The target is an aminoglycoside phosphotransferase domain-containing protein from Actinomycetes.

Target sequence: MNLAELARVLELIGIAPQVLALGGHADYSWCVEQAADGSWEVYWLERGNKNSLVRLNTETDACHQLLGRLAYSQLLAGAIRPASAPTS

Starting nanobody, numbered sequentially along its chain: QVQLVETGGGLVQPGGSLRLSCTASGFTFEYYIMNWVRQAPGKGLEWLSGISLLGYYTSYADSVKGRFTISRDNAKNTLYLQMNSLQPDDTAVYFCARSSIYRITPSLGFFDYWGQGTQVTVSS

Co-folded model of the target and the binder:
Amino acid sequence: MNLAELARVLELIGIAPQVLALGGHADYSWCVEQAADGSWEVYWLERGNKNSLVRLNTETDACHQLLGRLAYSQLLAGAIRPASAPTS
Amino acid sequence: QVQLVETGGGLVQPGGSLRLSCTASGFTFEYYIMNWVRQAPGKGLEWLSGISLLGYYTSYADSVKGRFTISRDNAKNTLYLQMNSLQPDDTAVYFCARSSIYRITPSLGFFDYWGQGTQVTVSS
Repeated sequence: MNLAELARVLELIGIAPQVLALGGHADYSWCVEQAADGSWEVYWLERGNKNSLVRLNTETDACHQLLGRLAYSQLLAGAIRPASAPTS
Repeated sequence: QVQLVETGGGLVQPGGSLRLSCTASGFTFEYYIMNWVRQAPGKGLEWLSGISLLGYYTSYADSVKGRFTISRDNAKNTLYLQMNSLQPDDTAVYFCARSSIYRITPSLGFFDYWGQGTQVTVSS
């Protein structure tokens, strides 16, 4: 998973792009960015502070990390519906 | 090669309407936030509107909110701007622009590819 695929999936699950900064950073946003040391950072930026910061080795792992956080949040909020029960 | 081509500009009377189109090629259109920007004679660039990858989310500058509607058709690789209630102050060259980041933002520094622009003139 790369940043373009992540952006598309986040829109599908109801995450507004106004709260995202994928490939950069913006205040009051979830950010995914490659740091100077080559690690990938996932965090919520607020007034210059990196909140809930996680560092990962790859773009794929960073994308999965943010997707997992926001998909879980959307499931709890009822924005993602449970799958239909199997018929057998 | 990335290309953006605007069409649909022209001369219109005050209170009139126009629909601009921007046809994209050379990239996967549905993976990019797209924007409309204008430049009035003798003025700087003004961001007007942006639209998310699937079109579910839009944002507008206060100057056009309620009068302009951004939309996209990803099957046709085309971005649209419906402009209603046009006024002489809307006279400008209108550009479509592609975002380099996955955020709807008025910050023009994040726009990596621009069309050539289409002239809109609102005059009696």

All structures and binding outcomes here are predictions from computed models, not measurements.

Carrying L54G, the binder forms a predicted interaction that roughly matches that of the starting design, which remains the running best. In CDR2, L54 lies against the target's helical residues R8, E11 and L12. Glycine gives up that packing but keeps the backbone hydrogen bond to E11, while binder Y57 gains contact with target G14. The leucine side chain seems dispensable here.

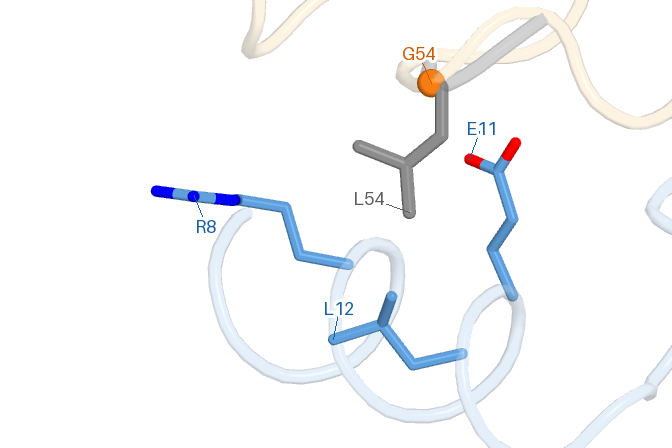
L54G is shown beside target R8, E11 and L12, with the old side chain gray, the new one orange and target residues blue. These views use one predicted model apiece and draw its polar contacts as dashes; some don't hold up in repeat predictions, and the text doesn't count them.

With Y102K installed, the nanobody is predicted to be an inferior binder. Y102, in CDR3, covers a nonpolar patch formed by target L3, A4, A7 and L22. Lysine adds a backbone hydrogen bond with L22 but loses L3, and its charge probably suits these greasy surroundings poorly.

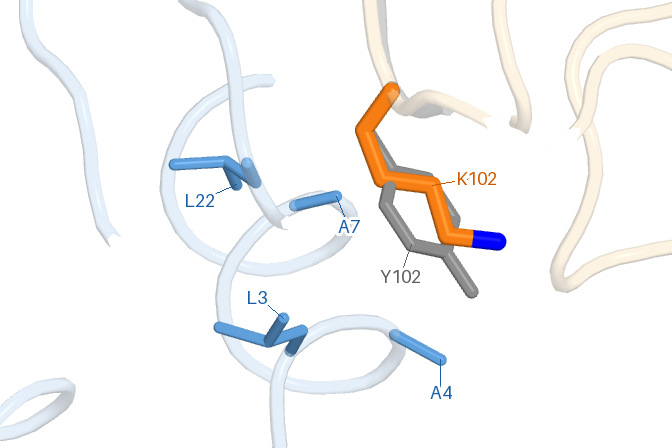
Y102K is shown with target L3, A4, A7 and L22.

The Y102P variant's predicted affinity stays about level with the running best. Proline only grazes target A7, P17 and L22. Elsewhere, binder E30 gains packing against target R8, and binder R103 loses target A26. The contacts do not explain why losing the aromatic ring costs so little, though proline, unlike lysine, brings no charge to the patch.

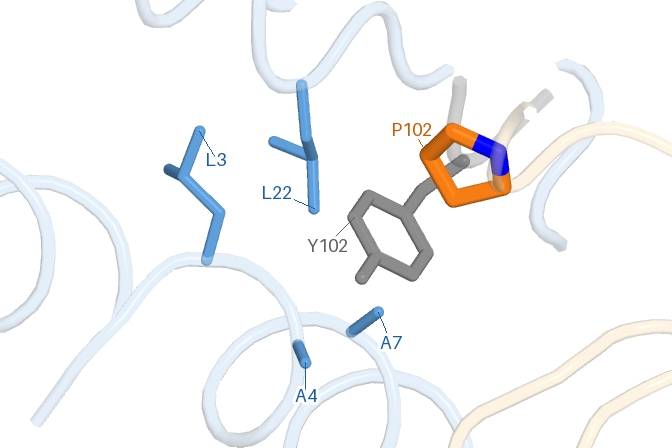
Y102P is shown with target L3, A4, A7 and L22.

One would expect the L53F variant to bind about as tightly as the running best. At this CDR2 position, phenylalanine keeps leucine's contacts with target A7 and R8 and its backbone hydrogen bond to E11. Binder L54 loses target R8, and binder R103 loses target A26 and S29, without an evident net cost.

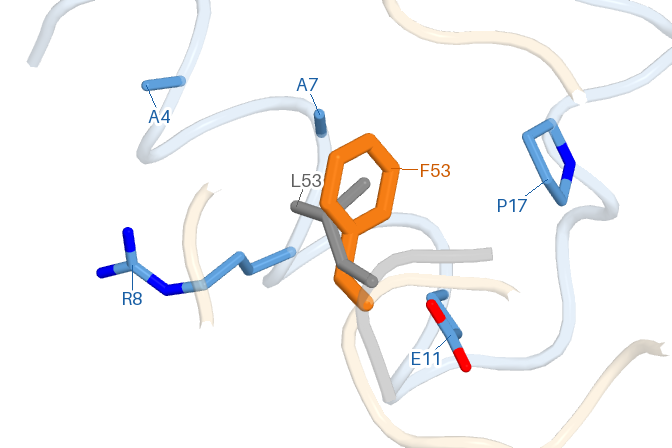
L53F is shown with target A7, R8, E11 and P17.

In predicted binding, the Y57L/Y102R mutant is severely impaired. Binder Y57 normally lies along target E11, I15, A16 and P17 and hydrogen-bonds to the backbone of G14, while binder Y102 covers the nonpolar patch. With both rings replaced, the binder cannot be placed reliably, and neither mutation can be blamed alone.

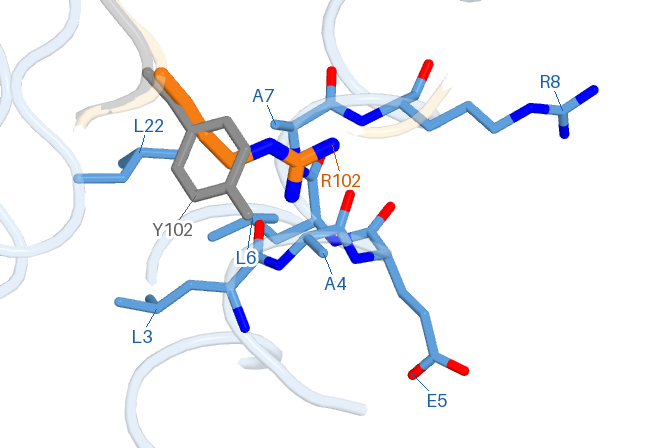
Y102R is shown near target L3, A4, A7 and L22, with the mutant laid onto the earlier design's pose.

As for L54Y/Y102E, this mutant is predicted to bind far more loosely than the running best. It puts a larger ring where leucine met target R8, E11 and L12, and an acid at the nonpolar patch. Burying that charge is plausibly costly, but no dependable arrangement emerges, and the two effects cannot be separated.

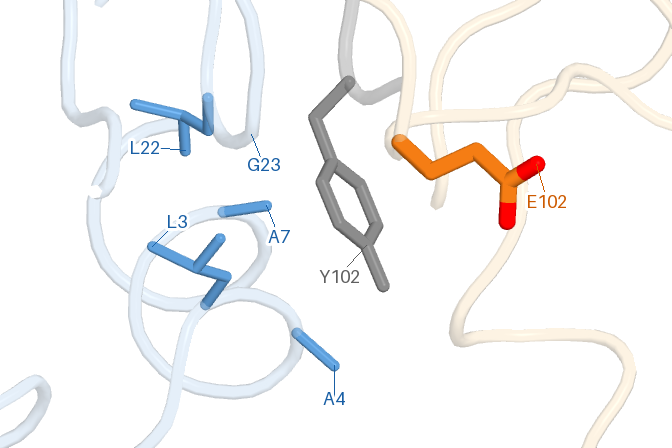
Y102E is overlaid on the earlier design's pose, near target L3, A4, A7 and L22.

Carrying L53K, the binder forms a predicted interaction far weaker than that of the running best. Leucine sits against target A7 and R8, whereas the lysine mutant has no well-defined position on the target. A positive charge beside R8, in place of nonpolar packing, is a likely cause.

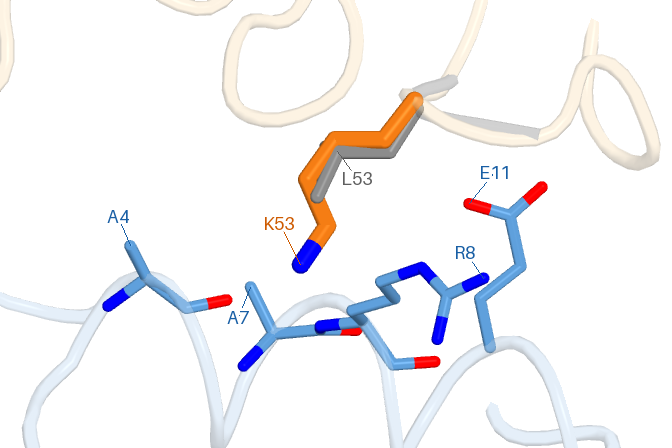
L53K is overlaid on the earlier design's pose, near target A4, A7, R8 and E11.

With Y56L installed, the nanobody is predicted to be a superior binder, and it becomes the running best. In CDR2, tyrosine and leucine both touch target E11 and hydrogen-bond to it through their backbone. These unchanged contacts do not explain the gain.

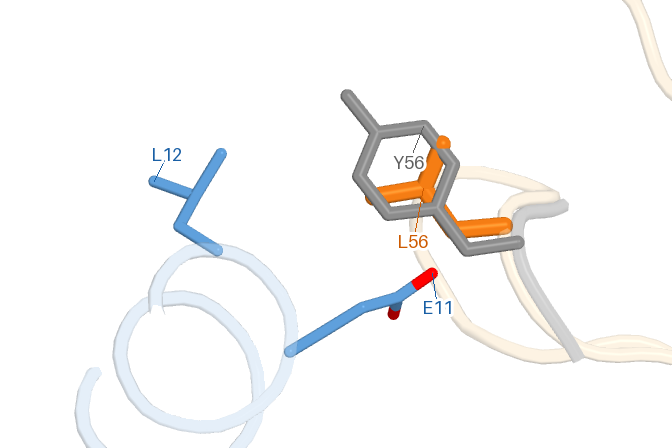
Y56L is shown with target E11 and L12.

When L53F is added to the Y56L design, predicted affinity sinks below the running best. The ring keeps leucine's contacts and reaches target P17, and binder E30 gains packing against target R8. In CDR3, however, I101 loses target A21 and G24, and Y102 loses the backbone hydrogen bond it makes with target L22 in the running best. These losses may outweigh the gains.

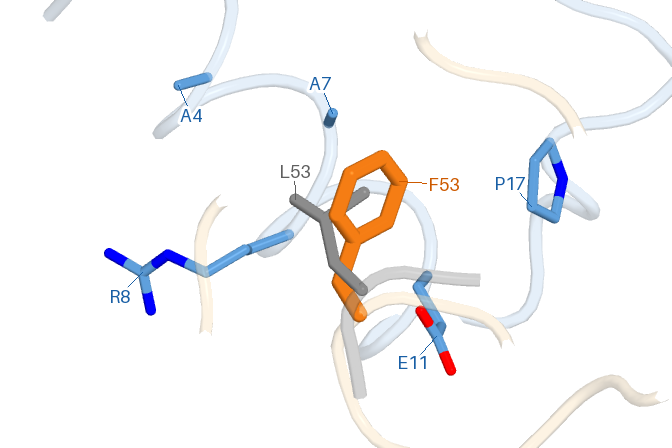
L53F is shown with target A7, R8, E11 and P17.

One would expect the L54V variant to bind more weakly than the running best. Valine retains the contacts with target R8, E11 and L12, but binder E30 loses its salt bridge to R8, and binder I101 loses target A21 and G24. Since glycine is tolerated in the starting design, the trouble may be valine's branching next to the backbone rather than its smaller size.

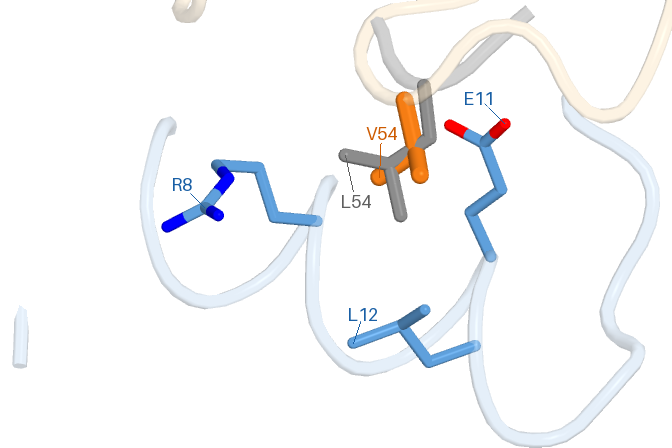
L54V is shown with target R8, E11 and L12.

Binding-wise, the S52K/R103V mutant is predicted to be greatly impaired. The binder's small S52 hydrogen-bonds to target E11, and its R103 bonds to target S29 and the backbone of Q18 and L20. Lysine needs much more room than serine, and valine has neither arginine's reach nor its donor groups. Either could matter, as the mutant yields no trustworthy complex.

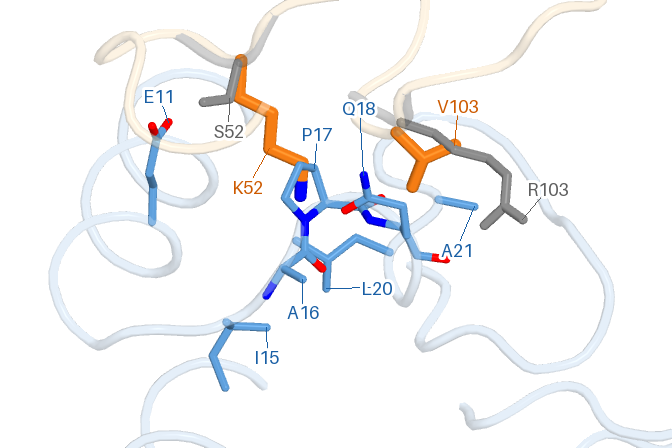
S52K/R103V is overlaid on the earlier design's pose, near target E11, P17, Q18 and L20.

As for Y102W/S107D, this mutant is predicted to bind more tightly, and both mutations join Y56L in the running best. Tryptophan keeps tyrosine's contacts with target L3, A4, A7 and L22, including the backbone hydrogen bond, although binder E30 loses its salt bridge to target R8. Binder position 107, also in CDR3, makes no lasting contact before or after. The larger ring may cover the patch more fully, but S107D could also contribute.

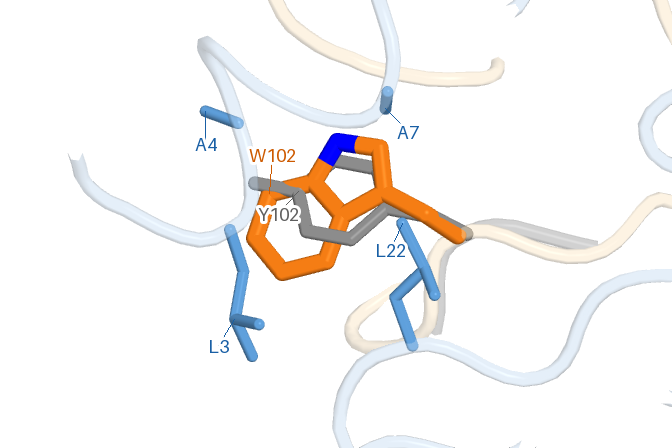
Y102W is shown with target L3, A4, A7 and L22.

Carrying S52H/L56V, the binder forms a modelled interaction far weaker than that of the running best. Both original residues hydrogen-bond to target E11, and the mutant finds no convincing placement. A bulky histidine or a valine branched near the backbone could distort CDR2 around that glutamate, but their shares are unknown.

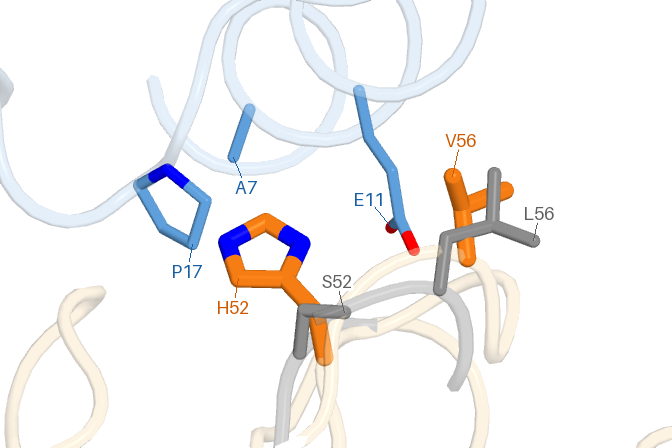
S52H/L56V is shown with target A7, E11 and P17.

With Y31D installed, the nanobody is expected to prove a superior binder, and the mutation is carried into the running best. In CDR1, Y31 rests against target A4 and R8. Aspartate keeps the A4 contact and forms a salt bridge with R8, suggesting that an opposite charge here suits the arginine better than a ring does.

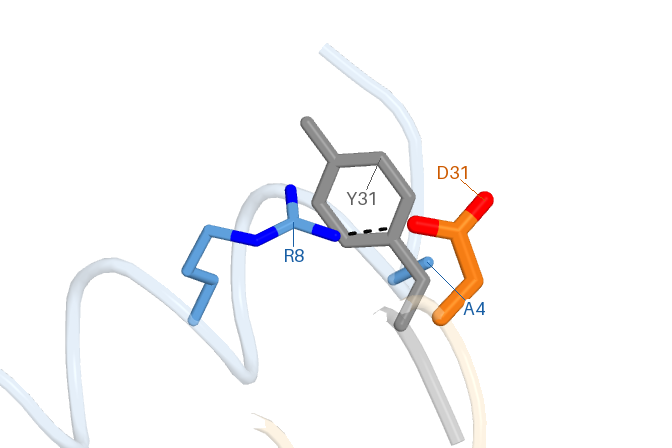
Y31D is shown with target A4 and R8.

The L53Y variant's predicted affinity sinks far below the running best. Tyrosine preserves leucine's contacts with target A7, R8 and E11, binder E30 regains its salt bridge to R8, and binder S52 touches target P17. Yet binder I101 loses target A21, G23 and G24, so accommodating the ring may come at CDR3's expense.

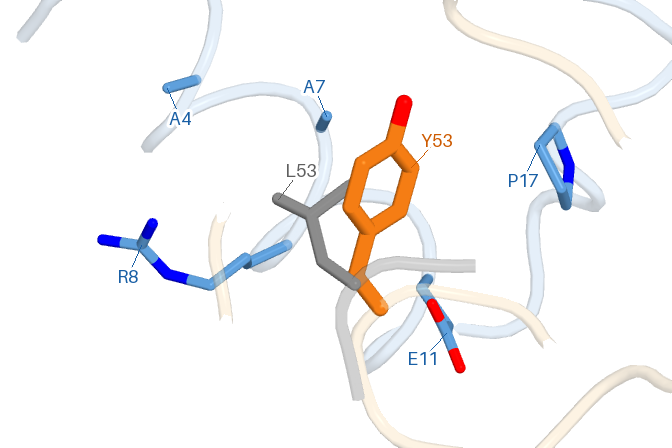
L53Y is shown with target A7, R8, E11 and P17.

One would expect L53F, made on this running best, to bind much more weakly. The local contacts persist, binder E30 again pairs with target R8, and binder I104 gains a backbone hydrogen bond to target Q18. As with tyrosine, binder I101 loses target A21, G23 and G24, which points to the ring rather than the hydroxyl. The same mutation may be neutral in the starting design because there I101 has no such contacts to lose.

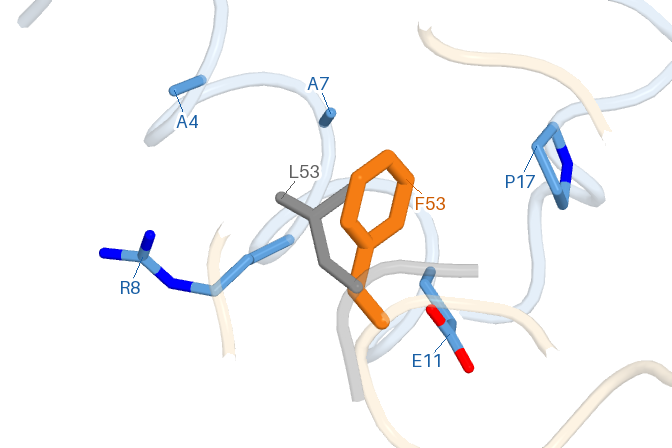
L53F is shown with target A7, R8, E11 and P17.

In predicted binding, the L53W mutant is impaired. Tryptophan adds packing against target E11 and P17, binder E30 bridges to target R8, and binder W102 hydrogen-bonds to the backbone of target L20. Once more, binder I101 parts from target A21, G23 and G24. The added contacts may explain why the largest ring costs less than the smaller ones in this background.

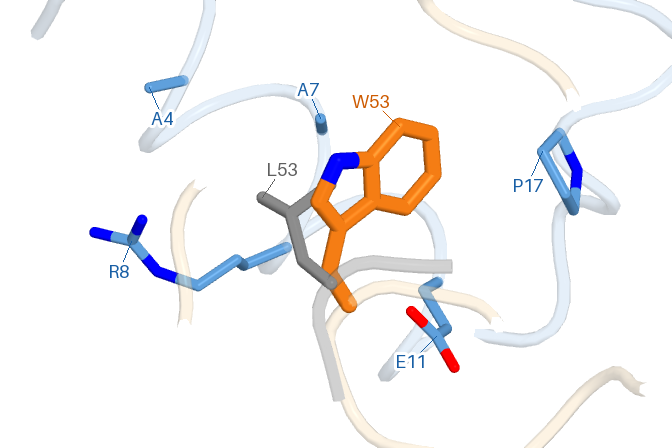
L53W is shown with target A7, R8, E11 and P17.

The overall best design carries Y31D/Y56L/Y102W/S107D and is predicted to bind far better than the start, with a confidently modelled interface.

Its sequence is: QVQLVETGGGLVQPGGSLRLSCTASGFTFEDYIMNWVRQAPGKGLEWLSGISLLGLYTSYADSVKGRFTISRDNAKNTLYLQMNSLQPDDTAVYFCARSSIWRITPDLGFFDYWGQGTQVTVSS

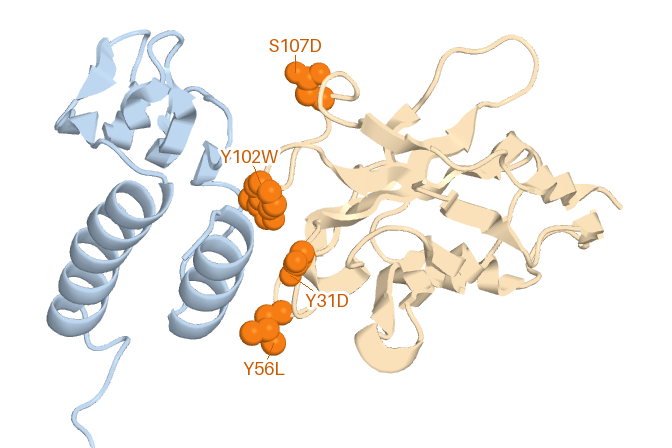
The whole final complex shows the target in pale blue and the binder in pale orange, with side chains that differ from the start as orange spheres.

The predictions favor a binder whose CDR2 surrounds target E11 with hydrogen bonds, from a small serine at 52 and the backbone of residues 53 to 56, while Y57 lies along the target loop from G14 to P17. Leucine suits binder positions 53 and 56, and either leucine or, at least in the starting design, glycine serves at 54. In CDR1, aspartate at 31 is favored opposite target R8.

In CDR3, the best modelled design has a large, uncharged ring at 102 over target L3, A4, A7 and L22. Its nonpolar I101 meets target A21, G23 and G24, its I104 meets target P17 and Q18, and its R103 donates hydrogen bonds to target Q18, L20 and S29.

The predictions disfavor charge at binder position 102, lysine at 53, valine at 54 and, in the stronger modelled designs, aromatic rings at 53. Enlarging binder S52 or replacing its Y57 or R103 also looks risky, though that evidence comes only from double mutants.